# Fitting a minibinder to a hydrophobic site with an acidic rim

A surface that mixes hydrophobic side chains with carboxylates poses a chemical problem: covering the former is favorable, whereas stripping water from the latter is costly unless a polar partner replaces it. The site considered here, on a putative addiction module antidote protein from Rhodobacterales, was of this kind. No design described below was made or assayed, and all structures and binding effects are predictions.

Target sequence: MPHEITDWDIQEHLQTRVEQDAYLEAAFDDGDALVIIGAIGDVIRARGPEGIAAQVGIEPTALLEAFRDGNDPPFSLVLTVVRALGFKLGVCRTSKV

Starting 75-residue minibinder: DEERYVRFRQELERDGKRVPATWEMQIEESDGLLRIHITVRIGDRSATIDFTLPASPSSLRRARRRAILLAVLMQ

Predicted starting complex, target first:
Amino acid sequence: MPHEITDWDIQEHLQTRVEQDAYLEAAFDDGDALVIIGAIGDVIRARGPEGIAAQVGIEPTALLEAFRDGNDPPFSLVLTVVRALGFKLGVCRTSKV
Amino acid sequence: DEERYVRFRQELERDGKRVPATWEMQIEESDGLLRIHITVRIGDRSATIDFTLPASPSSLRRARRRAILLAVLMQ
């Protein structure tokens, strides 16, 4: 049985805007709050925090710390950062079948 | 949610179509480390990754994010 083993770093695979956007969409589809926060942090690090931090009005180091794995920043900050990343948060009903 | 096996099913969008992806983790704990083996399947394609992380709740979240990203990249 073939066996593939790789050392794997998320940042090596988040180099393009397309990858970053698809990753965030998939993380939100997963739905776990801390998974989502960690994924936002991954994208902040991939783009560099300076531009996003300037848009949201905080220091780059504070932005990185707010989205550190396991942290739970205020929803107002999450919403502001998600908008700065170019997304609009909405809600939809679950479908019934 | 068994510590040795975690399964997750997710639908990912590809070319306007939602495609189911599944992933599972096999976790082996030894000496304060977790050896994690992830398999992701999308359609007839599959991929595996393997790595070691400290035994902690954050390691499981990091592994879950790696599975999600791998599934995205396989599209």
């Amino acid at each position: 049985m073939p066996h593939e083993i790789t050392d794997w770093d998320i940042q090596e695979h988040l180099q393009t805007r397309v990858e970053q956007d698809a990753y965030l969409e998939a993380a939100f589809d997963d739905g776990d709050a801390l998974v989502i926060i960690g994924a936002i942090g991954d994208v902040i690090r991939a783009r560099g925090p300076e531009g996003i931090a300037a848009q949201v009005g905080i220091e780059p180091t504070a932005l990185l710390e707010a989205f550190r794995d396991g942290n739970d920043p205020p929803f107002s900050l999450v919403l502001t950062v998600v908008r700065a990343l170019g997304f609009k948060l909405g809600v939809c009903r679950t479908s019934k079948v | 949610d068994e510590e040795r096996y975690v399964r997750f099913r997710q639908e990912l969008e590809r070319d306007g179509k939602r495609v189911p992806a599944t992933w599972e983790m096999q976790i082996e704990e030894s000496d304060g480390l977790l050896r994690i083996h992830i398999t992701v399947r999308i359609g007839d394609r599959s991929a595996t990754i393997d790595f070691t992380l400290p035994a902690s709740p954050s390691s499981l979240r990091r592994a879950r994010r790696r599975a999600i990203l791998l599934a995205v990249l396989m599209q």

In the starting model, the binder's helix laid I68, L69, V72 and L73 across a patch that included target W8, I10, H13, L14, A22 and Y23. Binder R61, R64 and R65 formed salt bridges nearby, while a strand and a loop met the edges.

Each mutant was built from, and compared with, the best design so far, termed the incumbent. Edits were carried forward only where stated. Below, target residues are marked as such, and all others belong to the binder.

## The surface around target W8 and H13

The first mutant combined H37->S, S56->T and R66->I. Only R66 had steady contacts, lying against target W8 and I10 and hydrogen-bonding to the tryptophan's backbone. Relative to the start, predicted binding improved, and all three edits entered the incumbent. I66 kept the packing without the hydrogen bond, F51 reached target W8, T52 paired its backbone with that of target T6, and Q10 met target D29. Isoleucine plausibly suited these nonpolar neighbors better than a charge, although its effect was not isolated.

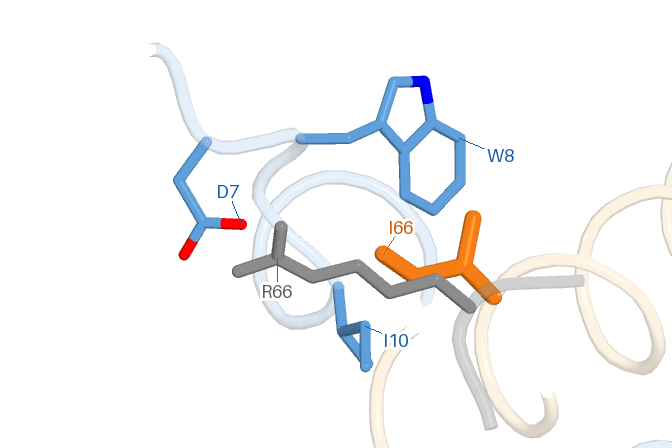
R66->I beside target D7, W8 and I10, with the old side chain gray, the new one orange and target residues blue. These views use one predicted model apiece and draw its polar contacts as dashes; the text counts only contacts that most of the models share.

F51->S, S58->G and L73->E came next. F51 had rested on target W8 and L73 on target H13 and E19, while S58 grazed target D69. The mutant was predicted to be affinity-lowering. S51 scarcely reached the tryptophan, and E73 hydrogen-bonded to target H13 but lay near target E19. Lost packing, repulsion between carboxylates and a helix-loosening glycine could each have contributed.

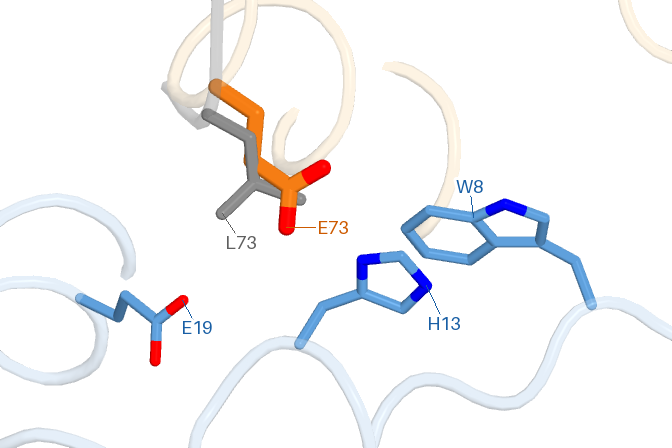
L73->E with target W8, H13 and E19.

L73->Y revisited that position alongside E11->R and R62->H. E11 had brushed target D29, whereas R62 had a salt bridge to target D7 and contacts with target W8 and I10. With these edits in place, predicted binding fell. Y73 hydrogen-bonded to target H13 and E19, but H62 made only faint contact and the T52 backbone pairing disappeared. The new bonds apparently did not repay the losses.

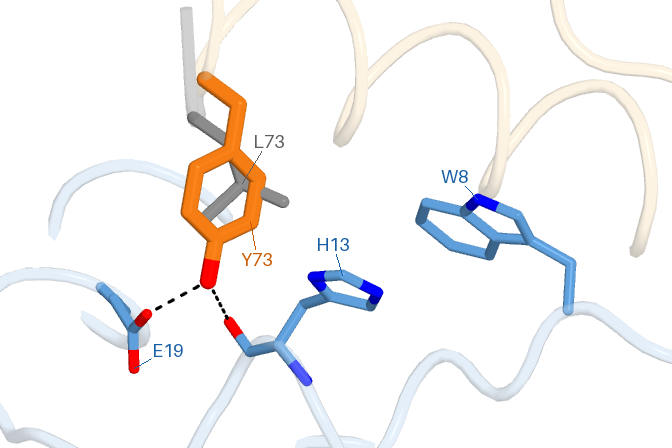
L73->Y with target W8, H13 and E19.

## The binder's loop and the middle of its helix

Among F8->Y, Q10->F and S30->N, the second replaced a residue hydrogen-bonded to target A26 and D29; F8 had only skimmed target D30, and S30 had no steady partner. Relative to the incumbent, predicted binding persisted essentially unchanged. F10 lost the glutamine's bonds, while Y8 gained one to the backbone of target D30. Either the changes offset each other or this loop contributed little.

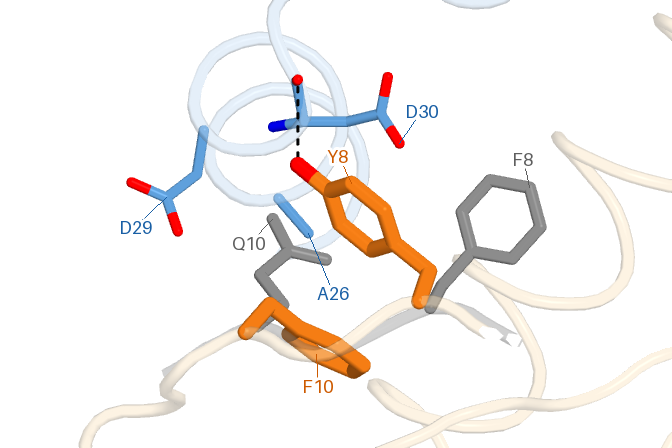
Q10->F and F8->Y near target A26, D29 and D30.

R62->K, I66->L and L69->H altered successive helical turns. All three old residues had touched target W8 and I10, and L69 also met target H13, L14 and Y23. The mutant was predicted to be strongly affinity-lowering. K62 turned to target D69 and L66 to target I5, while H69, I49 and F51 all lost target W8. This broad retreat from the tryptophan was the likely cause, though no single edit could be blamed.

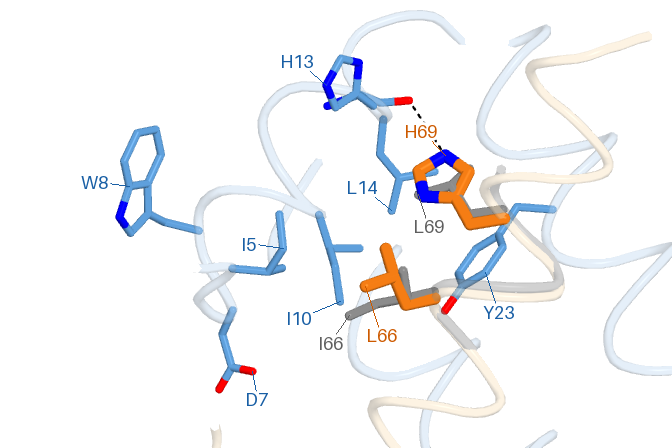
L69->H and I66->L among target I5, W8, I10, H13, L14 and Y23.

The next mutant carried R18->K, I49->V and R65->N. R18 had grazed target D29, I49 had touched target W8, and R65 had stretched over target V35, G38 and A39 to pair with target D42 and D69. With these edits in place, computed binding fell. V49 kept its contact, and N65 hydrogen-bonded to target Y23 and V35. R62 took over the arginine's salt bridges but left target D7, suggesting incomplete compensation for a short, neutral residue at 65.

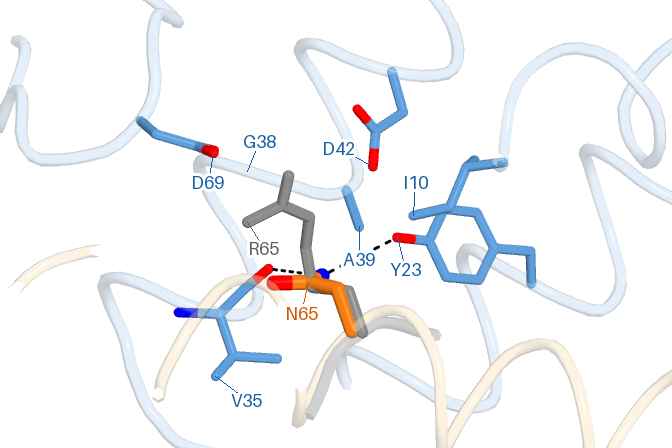
R65->N with target Y23, V35, G38, A39, D42 and D69.

R65->Y replaced the same bridging arginine, together with F8->Y, near target D30, and P54->W, where proline had touched target I5. Relative to the incumbent, predicted binding deteriorated sharply. The complex could not be modelled reliably, so no contacts explained the result. Added bulk and lost charge remained conjectures.

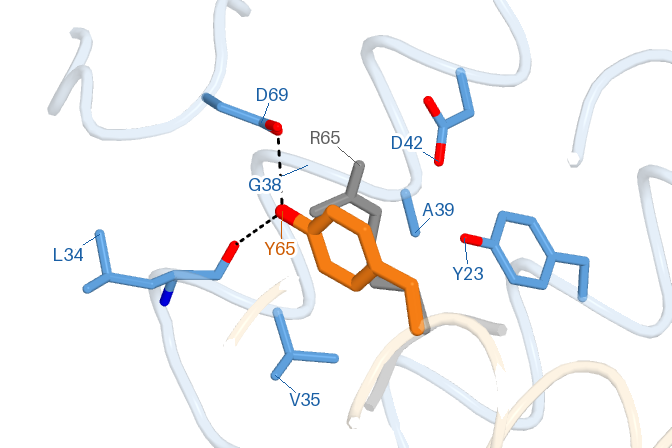
R65->Y with target Y23, L34, V35, D42 and D69.

R18->K recurred with F51->L and L69->Y, replacing the ring on target W8 and the leucine nestled among target W8, I10, H13, L14 and Y23. The mutant was computed to be affinity-lowering. Y69 hydrogen-bonded to the backbone of target H13 but lost target I10, L51 shifted to target T6, and I49 left the tryptophan. Tyrosine may have been too large for the pocket, and leucine a poor substitute for the ring.

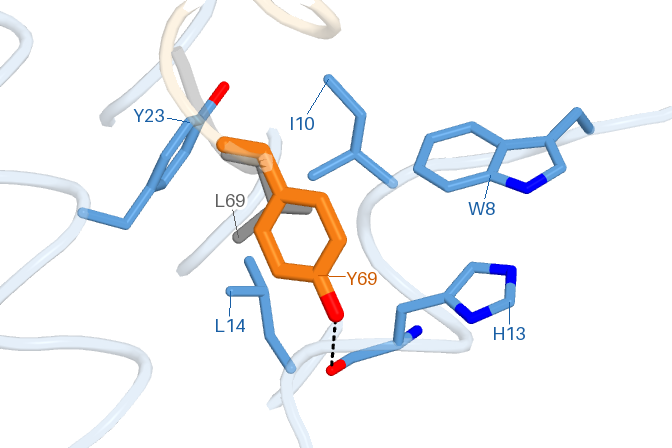
L69->Y among target W8, I10, H13, L14 and Y23.

## The binder's strands and the ends of its helix

Of the residues changed by E11->R, R35->K and F51->W, only F51 had a substantial contact, with target W8. With these edits in place, predicted binding fell steeply. W51 merely brushed target I5 and D7, T52 lost its backbone pairing with target T6, and Q10 released target D29. The larger ring probably could not occupy the phenylalanine's place and disturbed the strand.

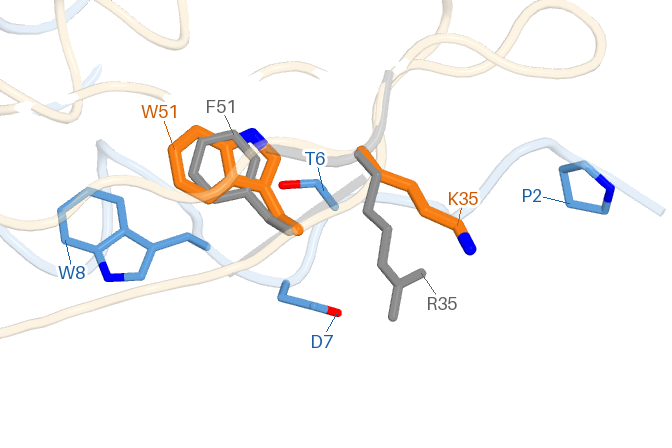
F51->W and R35->K with target P2, T6, D7 and W8.

R35->E, V72->N and L73->I followed. R35 had no steady partner, V72 had rested on target A22, and L73 on target H13 and E19. Relative to the incumbent, modelled binding deteriorated. N72 added a hydrogen bond to the alanine's backbone, I73 exchanged target E19 for target W8, and L69 lost target L14. A polar amide and altered branching may have unsettled this end of the helix.

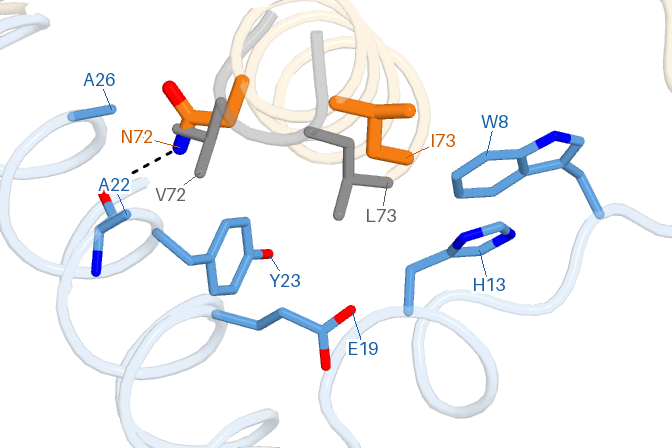
V72->N and L73->I with target W8, H13, E19 and A22.

Another mutant joined L33->F, L53->V and R61->N. L33 had grazed target P2 and I5, L53 had touched target D7, and R61 had lain on target L34 while pairing with target D69. The combination was predicted to be roughly affinity-preserving. F33 met target H3, V53 kept its contact, and N61 lay against target L34 and V35, hydrogen-bonding to the leucine's backbone. The salt bridge from position 61 therefore seemed replaceable.

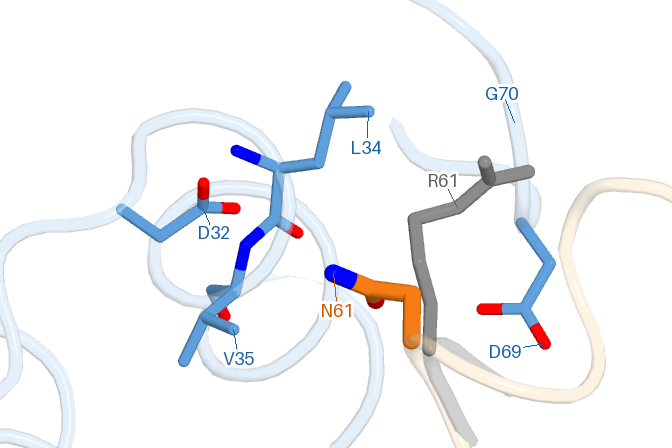
R61->N with target D32, L34, V35 and D69.

E11->N, S58->R and R65->K changed two marginal contacts and the arginine bridging target D42 and D69. With these edits in place, expected binding fell. K65 retained target D42 but lost target D69, V35 and A39, while R58 reached target D69 close to the positive target R68. Charge alone was perhaps insufficient at 65, although repulsion at 58 offered another explanation.

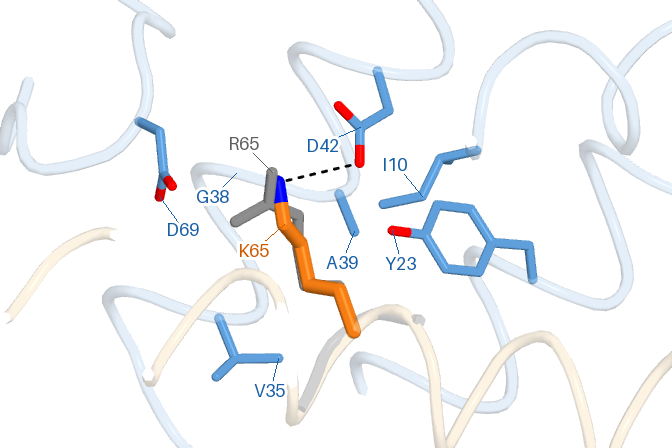
R65->K with target I10, V35, G38, A39, D42 and D69.

V72->N and L53->V, at the contacts with target A22 and D7, returned with L12->Y, where leucine had skimmed target A26. Relative to the incumbent, predicted binding deteriorated. Y12 remained peripheral, and Q10 lost its bond to target A26. N72 again bonded to the backbone of target A22, and L69 again lost target L14. That repetition suggested that asparagine disturbed the neighboring packing.

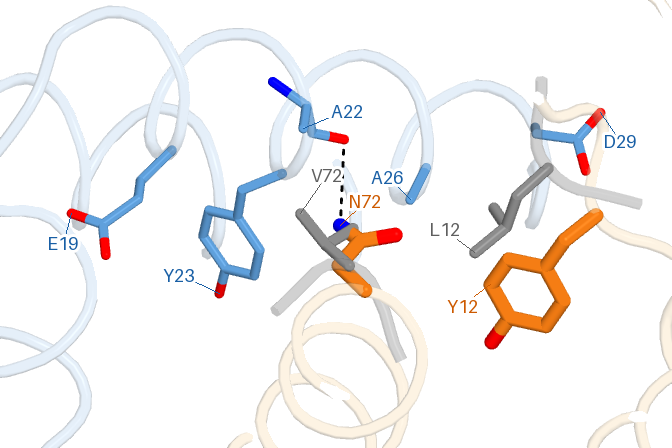
V72->N and L12->Y with target A22, Y23, A26 and D29.

## The acidic rim and the adjoining patch

Q10->L, R62->A and R64->K replaced partners of target D29, D7 and D30, respectively. The mutant was predicted to be affinity-lowering. K64 preserved both the salt bridge and the packing against target V35, but L10 and A62 hardly reached the target, and T52 and L53 lost target T6 and D7. Since Q10 had been replaced before without evident cost, truncation of R62 was the likelier cause.

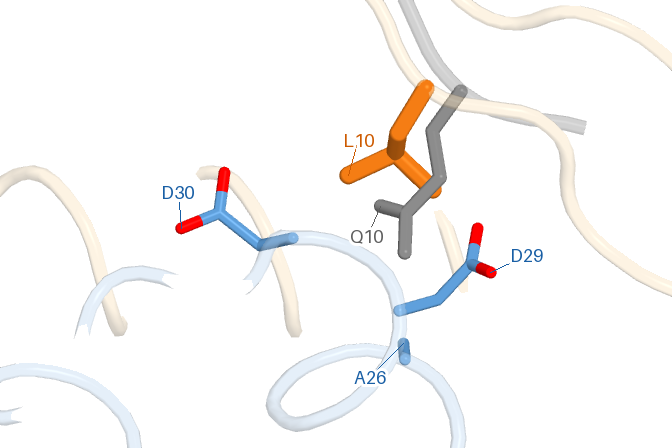
Q10->L near target A26, D29 and D30.

F51->L, R64->S and V72->R altered contacts with target W8, D30 and A22, respectively. With these edits in place, computed binding fell steeply. L51 still touched the tryptophan and R72 the alanine, but S64 formed no salt bridge, and R62 lost its own to target D7. Lost ion pairs probably compounded the cost of removing a ring and setting a charge against a nonpolar residue.

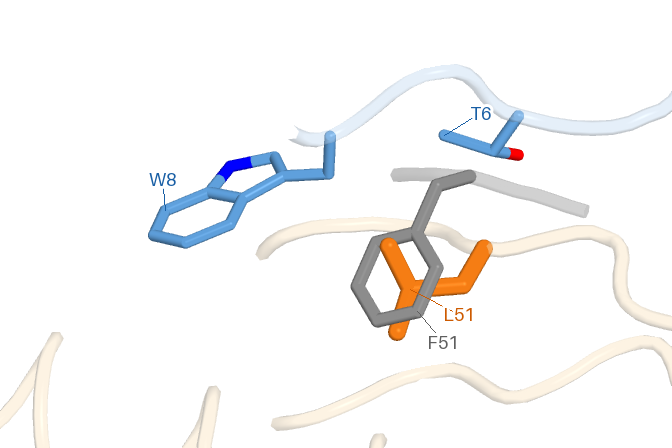
F51->L beside target T6 and W8.

P54->A, S58->K and L73->Q came next. P54 had touched target I5, S58 had grazed target D69, and L73 had covered target H13 and E19. Relative to the incumbent, predicted binding deteriorated. K58 reached the aspartate, but A54 had no steady contact, and Q73 hydrogen-bonded to the histidine while losing the glutamate. Polar contacts again seemed a poor exchange for nonpolar packing.

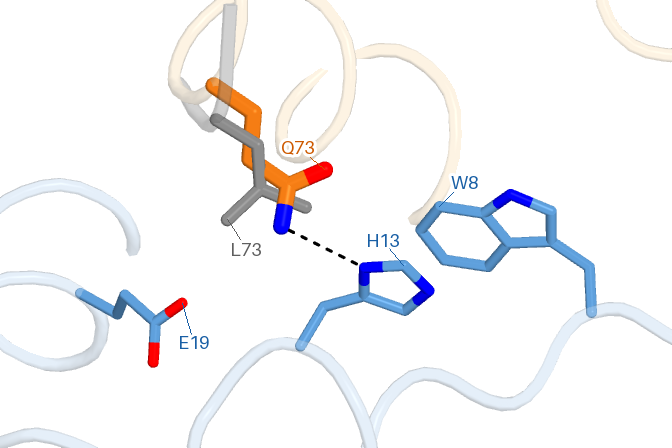
L73->Q with target W8, H13 and E19.

E11->A and S58->N, at faint contacts with target D29 and D69, accompanied R61->Y, where arginine had engaged target L34 and D69. The mutant was predicted to be affinity-enhancing and became the incumbent. Y61 lay on target D32 and L34, and N58 on target D69. R62 now paired with target D69, R64 touched target D32, and R65 hydrogen-bonded to target Y23, while Q10 disengaged. The ring may have improved packing as R62 took over the salt bridge, but the gain could not be assigned to one edit.

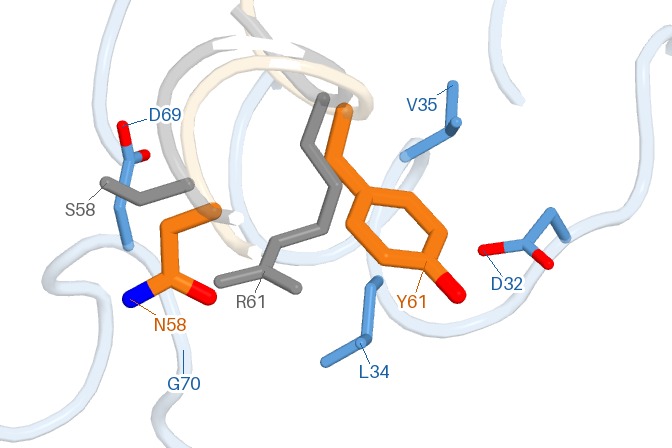
R61->Y and S58->N with target D32, L34, V35, D69 and G70.

This incumbent then received Q10->H, D50->T and L69->I. Q10 now lacked a steady partner, D50 grazed target T6, and L69 still filled its pocket. With these edits in place, predicted binding fell. H10 hydrogen-bonded to target D29, but I69 missed target L14 and L73 lost target E19. Isoleucine, branching nearer the backbone, probably fitted the pocket less fully.

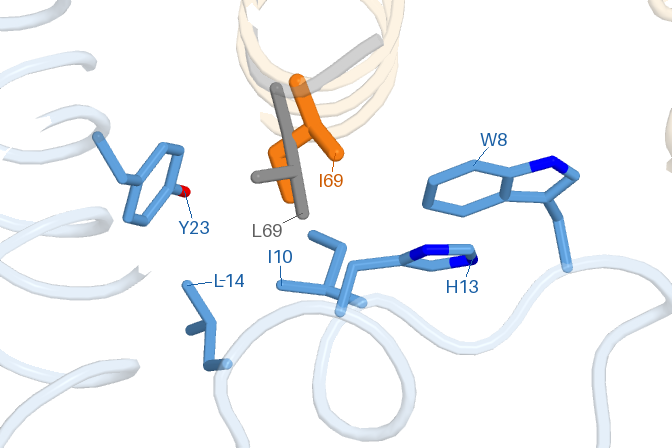
L69->I among target W8, I10, H13, L14 and Y23.

Of the residues changed by R14->H, D50->A and N58->D, only N58 had a substantial contact, with target D69. Relative to the incumbent, predicted binding persisted about unchanged, and the edits were not kept. D58 maintained the contact, while R64 lost target D32. The contacts did not explain why adjacent aspartates were tolerated.

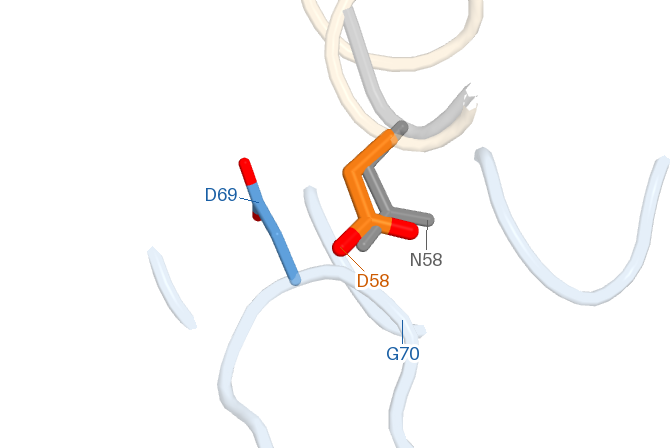
N58->D beside target D69 and G70.

## The interface as a whole

The best design carried H37->S, S56->T and R66->I, followed by E11->A, S58->N and R61->Y. It was predicted to bind far better than the start, and its interface was modelled with confidence.

Final sequence: DEERYVRFRQALERDGKRVPATWEMQIEESDGLLRISITVRIGDRSATIDFTLPATPNSLYRARRIAILLAVLMQ

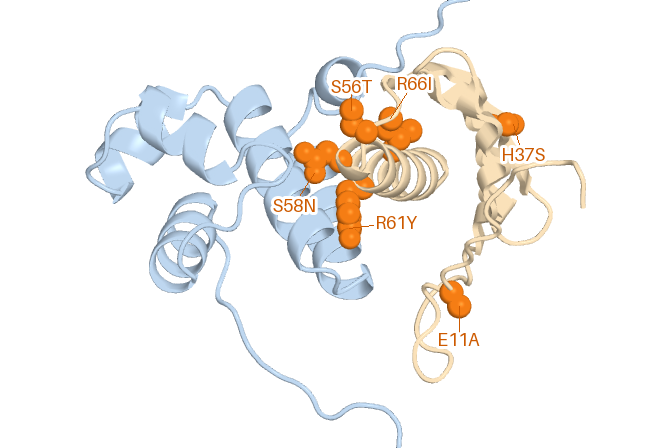
The final complex, with the target pale blue, the binder pale orange and side chains that differ from the start as orange spheres.

Because edits came in groups, the preferences of single positions remained inferences. At the center, the predictions favored closely fitted nonpolar side chains: isoleucine at 66 against target W8 and I10, leucine at 69 reaching target L14, valine at 72 on target A22, and leucine at 73 over target H13 and E19. I49 and F51 enclosed target W8 from the strand, and I68, never varied, lay on target Y23 and A26.

At the rim, they favored arginines at 62, 64 and 65, which in the final model paired with target D30, D42 and D69. Position 61 needed no charge, and tyrosine there, against target D32 and L34, was favored in combination with N58 and A11. The loop around position 10 appeared more forgiving.

The predictions disfavored mutants that resized F51, reshaped L69, replaced R62 or R65 even with lysine, or put polar side chains at 72 or 73. Mutants that gained hydrogen bonds from 69, 72 or 73 were consistently predicted to bind worse, so the favored binder met the hydrophobic patch with matching shape and kept its charges for the surrounding carboxylates.